Scientist: The starting design is a 78-residue minibinder against a type II toxin-antitoxin system PemK/MazF family toxin from the Terrabacteria group.

Target: MLKGAVNEVWYANYPYEEDKTRTSERPSVIVFEVDDEEVIAIKLTRHEVRAYDKFDVELIEWQSAGLPSKSTARVSKFEYLKRSQLLNKKGNLHPTDEERIAESLMRYMESRD

Starting design: MDREELKHLLEEFLKIIGIDPEEVIDELVDELEEVIKKGDEGLLEKIYEKFKEKHPDKKAFALYHFLQMLFRASQRER

Predicted complex (target, then binder):
Amino acid sequence: MLKGAVNEVWYANYPYEEDKTRTSERPSVIVFEVDDEEVIAIKLTRHEVRAYDKFDVELIEWQSAGLPSKSTARVSKFEYLKRSQLLNKKGNLHPTDEERIAESLMRYMESRD
Amino acid sequence: MDREELKHLLEEFLKIIGIDPEEVIDELVDELEEVIKKGDEGLLEKIYEKFKEKHPDKKAFALYHFLQMLFRASQRER
């Protein structure tokens, strides 16, 4: 079974650019499965950004998704992840947050002319 | 969601997953619009199977999930 199905929440391993022996573990939600090696994911963050992106989505049901604190999905910063970067599954997005993220992602993609 | 908006979103997604939109886009939009009009999400599977047959090495699974997302968004607008 390949790791990283759509709407699953995972902690993933992001290597530091300047020191590849060091890593940052960050929660992400899988939004698309690309192939057997890659997915597209959106990072989840606890930190307030200096100016909220209008595409950011504050999760309503973060607890049911397995997250330890209130989290915001950085929709405009979606990126490819290798399935090998996925470490621990925390849960699944609640359907309410699935809809909110999908709607924001579509608005973001539409805005990219 | 009108046809131009669906086409634009589909074109952007195809580029993201590495498929040239020019060869497939008009057929995909036509088929998606028909499924949206009928309001039956299960009909998306037919689009997926057709695409998979024509592009067996392409990322048909990712497209299927994106079609589901577009369908559900369109139903919410009705």

How does it sit on the toxin?

Colleague: The predictions give it no reliable placement. All the structures here are computed, and the effects on binding are estimates that no experiment has tested. Each round makes a mutation in the parent sequence, the best design so far, and is judged against that parent.

Scientist: What does H65W do, in the binder's fourth helix?

Colleague: Without a settled pose, H65 has no contacts to describe. The mutation scores below the parent sequence and is dropped. The tryptophan version has no dependable placement either, so contacts cannot explain the decline.

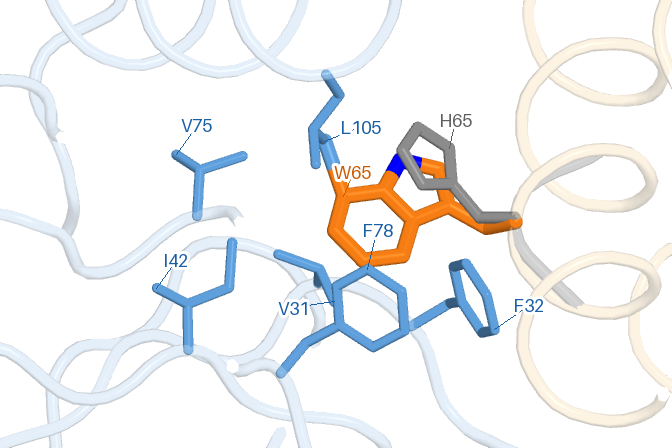
H65W near target F32, F78 and L105, with the old binder laid onto the new pose, the old side chain gray, the new one orange and target residues blue. The close-ups each come from a single predicted structure, whose polar contacts are dashed; a bond that most other predictions lack is treated as absent in the text.

Scientist: And R76Y, farther along that helix?

Colleague: R76 likewise has no established partner. Tyrosine is expected to hurt, so arginine stays. The swap trades a positive charge for an aromatic ring, but the pose remains too uncertain to say which matters.

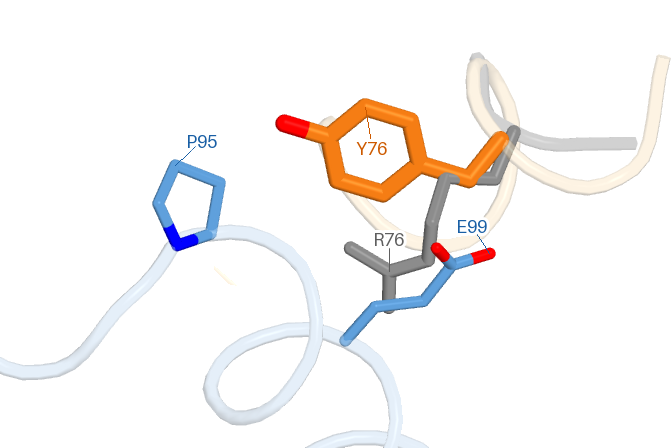
R76Y near target P95 and E99, with the old binder laid onto the new pose.

Scientist: What about R76K?

Colleague: This replaces the same unplaced arginine with another positive residue. Predicted binding is about unchanged, and the parent sequence stands. The pose is still unresolved, though the contrast with tyrosine may mean that a flexible, positive side chain suits this position.

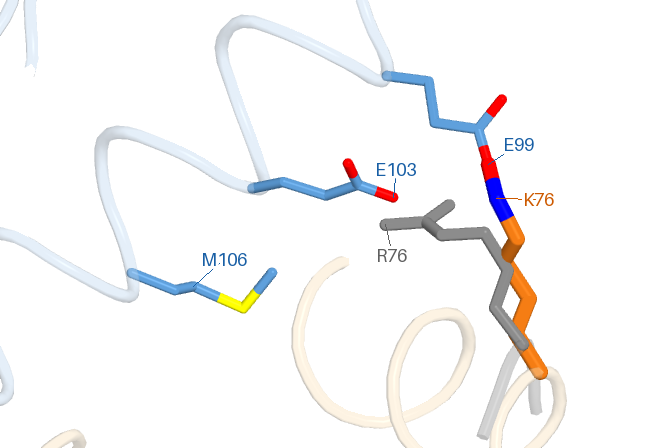
R76K with target E99, E103 and M106.

Scientist: How does E5R fare, in the binder's first helix?

Colleague: E5 has no contacts that can be trusted. The mutant is superior by the score and becomes the parent sequence. A credible pose now emerges, with R5 lying against target E110 and forming a salt bridge to it. Reversing the charge probably turns repulsion between two glutamates into an attraction that helps locate the helix.

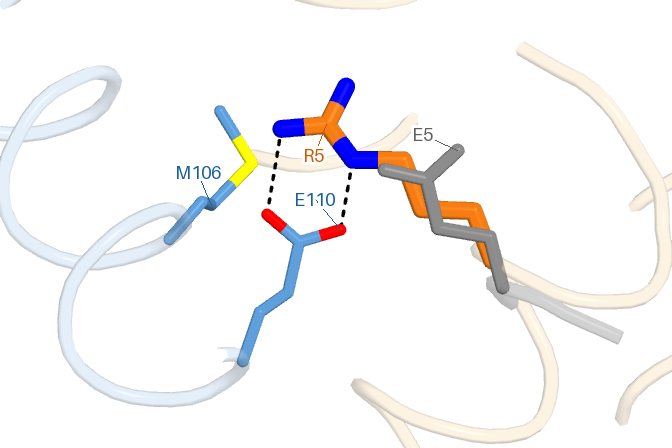
E5R with target M106 and E110.

Scientist: With R5 in place, what happens with H65Q?

Colleague: In this parent, H65 rests against target V6. Predicted binding is greatly improved, and the mutation is carried forward. Q65 keeps the V6 contact, reaches target F32, and hydrogen-bonds to both the backbone and side chain of target E33. Binder A62 also gains a backbone-to-backbone hydrogen bond with E33, although binder R76 loses a salt bridge to target E99. Glutamine's flexible amide can donate and accept hydrogen bonds, and likely fits this strand in a way the histidine and tryptophan rings cannot.

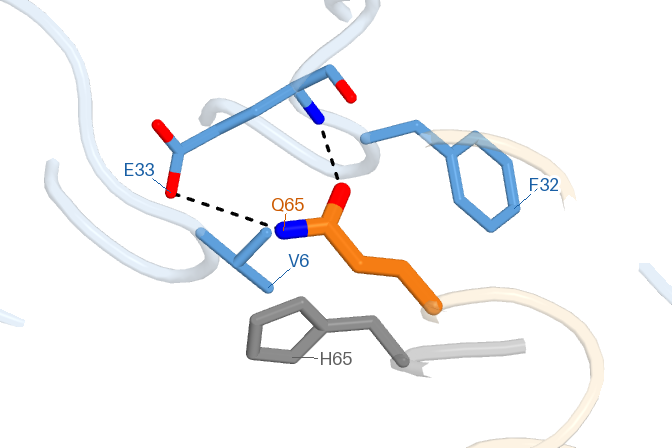
H65Q with target V6, F32 and E33.

Scientist: What about F61W, one helical turn earlier?

Colleague: F61 lies against target E33. Tryptophan is inferior by the score and is not kept. It only grazes E33, and although binder K58 picks up target L2, the first helix suffers: E12 and F13 lose target M109, and I16 loses target F78. The larger ring may shift the whole binder.

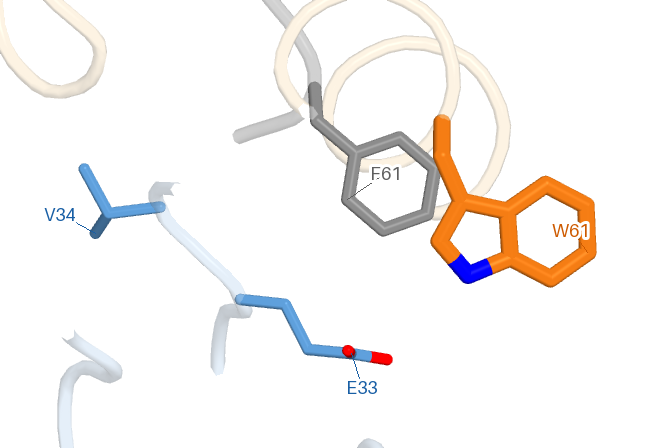
F61W with target E33 and V34.

Scientist: And L70F, also in the fourth helix?

Colleague: L70 just brushes target M106. The mutant scores far below the parent sequence, so leucine remains. The binder can no longer be placed with confidence. Perhaps the rigid ring disturbs packing at the interface or between the binder's own helices; a light contact need not mean there is room to spare.

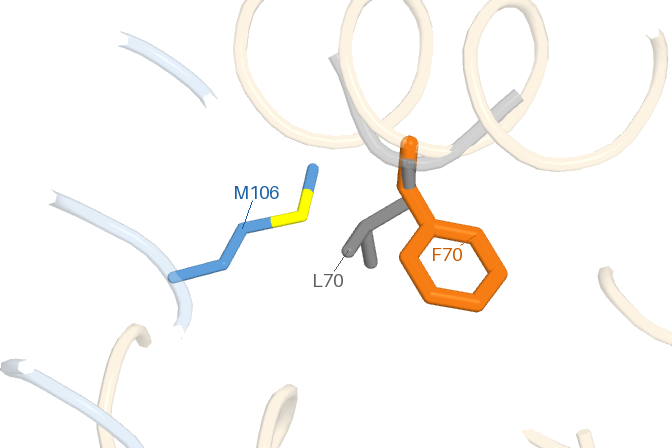
L70F with target M106.

Scientist: What does F66L do?

Colleague: F66, in the fourth helix, touches both target F32 on a strand and target M109 on a helix. Predicted binding is reduced, and phenylalanine stays. L66 holds F32 but not M109, which also loses binder E12 while gaining binder L9. Leucine seems too small to span the two target elements as the ring does.

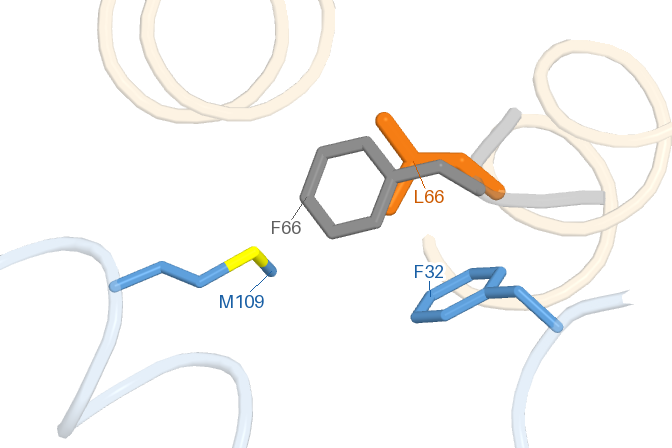
F66L with target F32 and M109.

Scientist: Back in the first helix, how about L9K?

Colleague: L9 sits against target M106 and E110. This mutation is expected to hurt badly and is discarded. K9 keeps both contacts, adds target M109 and even forms a salt bridge with E110. However, binder E12 and F13 lose M109, and binder A62 loses its backbone bond to target E33. A charge beside these methionines probably costs more, in lost hydration and disturbed packing, than the salt bridge repays.

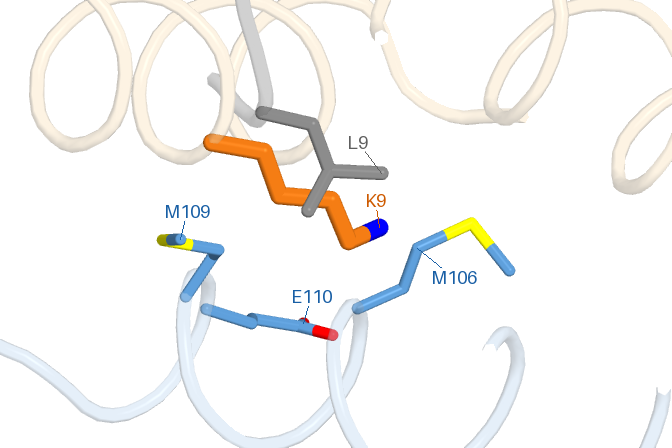
L9K with target M106, M109 and E110.

Scientist: And H8K, next door?

Colleague: H8 contacts target E110. Lysine scores above the parent sequence and is adopted. K8 still lies along E110 and adds a hydrogen bond to the backbone of target R112, though the backbone bond between binder A62 and target E33 is lost. A long, positive side chain plausibly suits this spot near the acidic E110 and D113 at the target's tail.

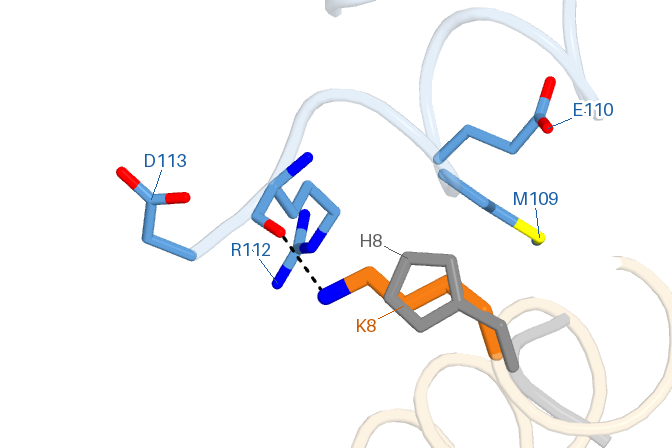
H8K with target M109, E110, R112 and D113.

Scientist: What happens with A62K, in the fourth helix?

Colleague: A62 nestles against target V34. Predicted binding is sharply reduced, so alanine is retained. With lysine, the complex has no reliable arrangement. The likely trouble is space, since the helix passes very near the target strand here, where a methyl group fits and a long charged chain may not.

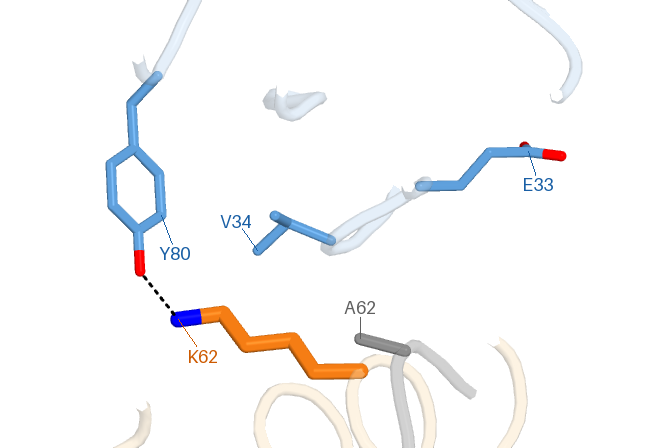
A62K with target E33, V34 and Y80.

Scientist: How does F61Q compare with the parent sequence?

Colleague: F61 still leans on target E33. Glutamine is expected to help, and joins the parent sequence. Q61 keeps that contact, binder A62 recovers its backbone bond to E33, and binder Q65 gains hydrogen bonding to the same glutamate. In the binder's adjoining loop, K59 meets target V34 while K58 leaves target D35. A slimmer, polar side chain may let the helix settle against the strand better than either phenylalanine or tryptophan does.

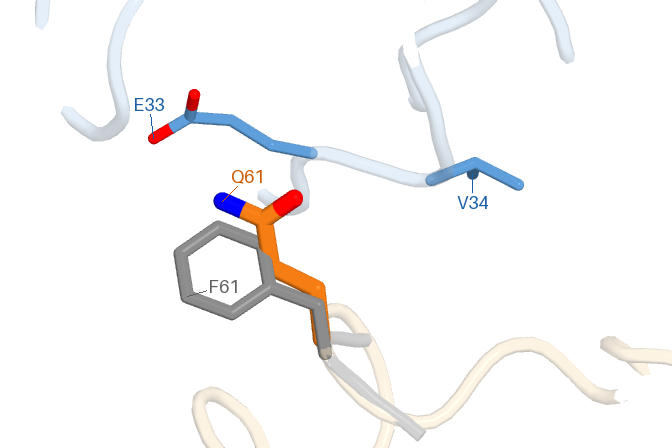
F61Q with target E33 and V34.

Scientist: What about F13M, in the first helix?

Colleague: F13 touches target F32 and M109. The two versions score about level, so phenylalanine stays. M13 reaches the same pair, while binder K58 regains target D35 and binder K59 lets go of target V34. Either sizable hydrophobic side chain appears able to cover this patch.

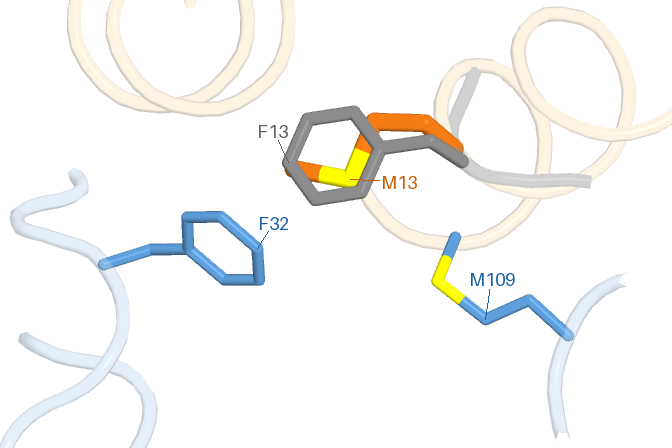
F13M with target F32 and M109.

Scientist: And I16L, a turn farther on?

Colleague: I16 contacts target F78 and M109, and its backbone hydrogen-bonds to target Y80. Predicted binding is essentially unchanged, and the parent sequence holds. L16 keeps F78 and the Y80 bond but trades M109 for target I40, and binder E12 loses its salt bridge with target R112. The two isomers probably offer comparable hydrophobic packing.

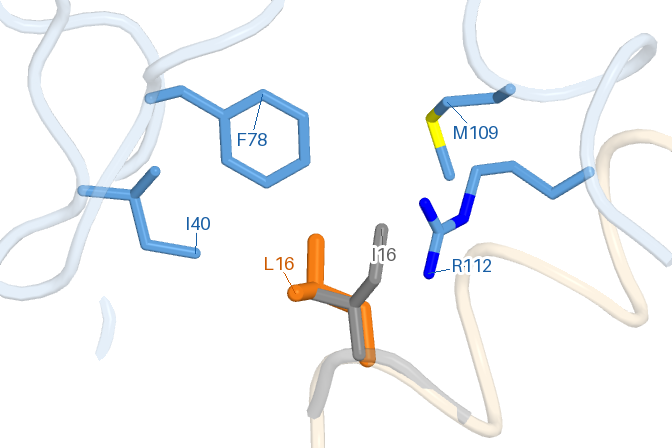
I16L with target I40, F78, M109 and R112.

Scientist: What does Q75M do, near the binder's C-terminus?

Colleague: Q75 makes no lasting contact with the target. The mutation is expected neither to help nor to hurt, and is left out. M75 finds no steady partner either, which likely explains the indifference, although binder L9 does lose its contact with target M109.

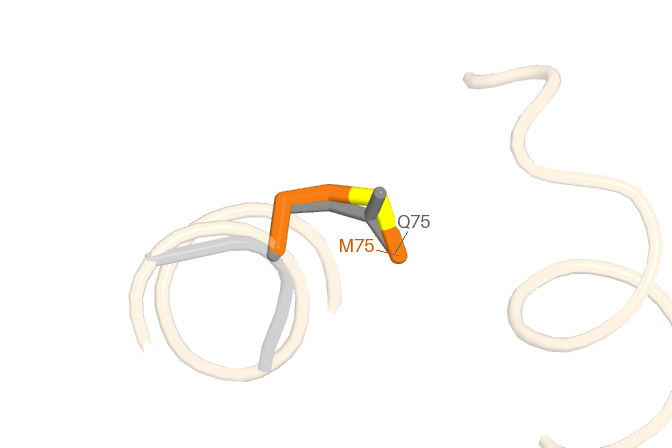
Q75M, with no target residue near enough to be drawn.

Scientist: How about I17V, in the first helix?

Colleague: I17 only skims target I40 and Y80. Valine scores about the same, leaving the parent sequence as it is. V17 skims the same residues, while binder K59 gains a salt bridge with target D35 and binder L9 loses target M109. So marginal a contact apparently tolerates a side chain one carbon smaller.

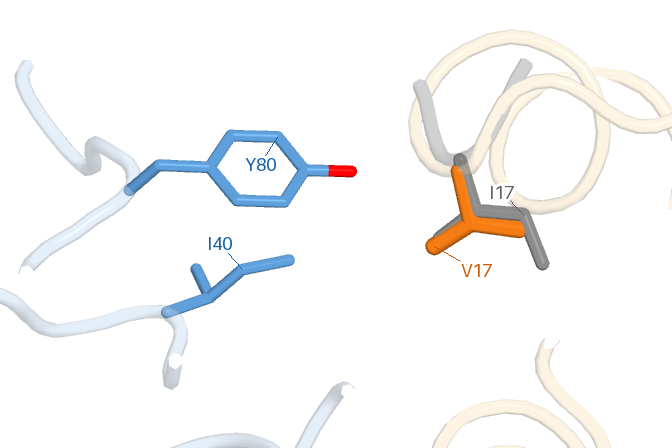
I17V with target I40 and Y80.

Scientist: And K8Y?

Colleague: K8 lies along target E110 and hydrogen-bonds to the backbone of target R112. Tyrosine is far inferior by the score, so lysine stays. Y8 preserves both interactions, but binder L9 and E12 lose target M109, and E12 loses its salt bridge to R112. The bulky ring may displace its neighbors, and like the mostly neutral histidine, it lacks lysine's charge.

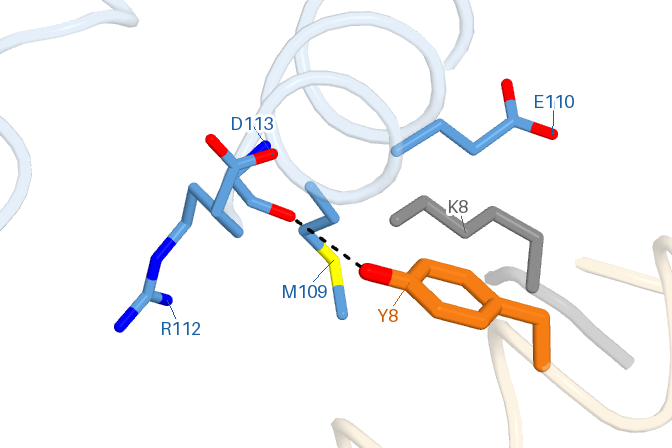
K8Y with target M109, E110, R112 and D113.

Scientist: Which design comes out best overall?

Colleague: The one carrying E5R/H8K/F61Q/H65Q. It scores far above the starting design, and its interface is predicted with confidence.

Final design: MDRERLKKLLEEFLKIIGIDPEEVIDELVDELEEVIKKGDEGLLEKIYEKFKEKHPDKKAQALYQFLQMLFRASQRER

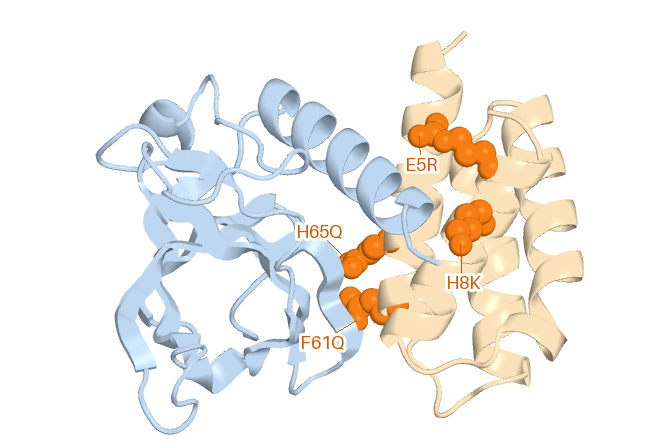
The whole final complex, with the target pale blue, the binder pale orange and the side chains of E5R/H8K/F61Q/H65Q as orange spheres.

Scientist: So what does this target want from a binder?

Colleague: The predictions favor two helices presenting a hydrophobic center with polar contacts on either side. In the center, binder F13 and F66 span target F32 and M109, with methionine tolerated at 13 but leucine disfavored at 66. Binder L9, L70 and A73 gather around target M106, and isoleucine or leucine at 16 covers target F78. Binder M69 meets target F32, A102 and L105, though no round tests it.

On one side, the predictions favor long, positive side chains at binder positions 5 and 8, facing target E110, while binder E12 pairs with target R112. On the other, they favor glutamines at 61 and 65 against target E33, with a small alanine at 62 allowing the backbones to meet. Farther out, binder R76 forms a salt bridge with target E103.

The things to avoid are a charge at binder position 9, a long side chain at 62, and aromatic rings at 8, 61, 65, 70 and 76. A mutation can keep or add contacts of its own and still reduce predicted binding, so each is best judged by what happens across the whole interface.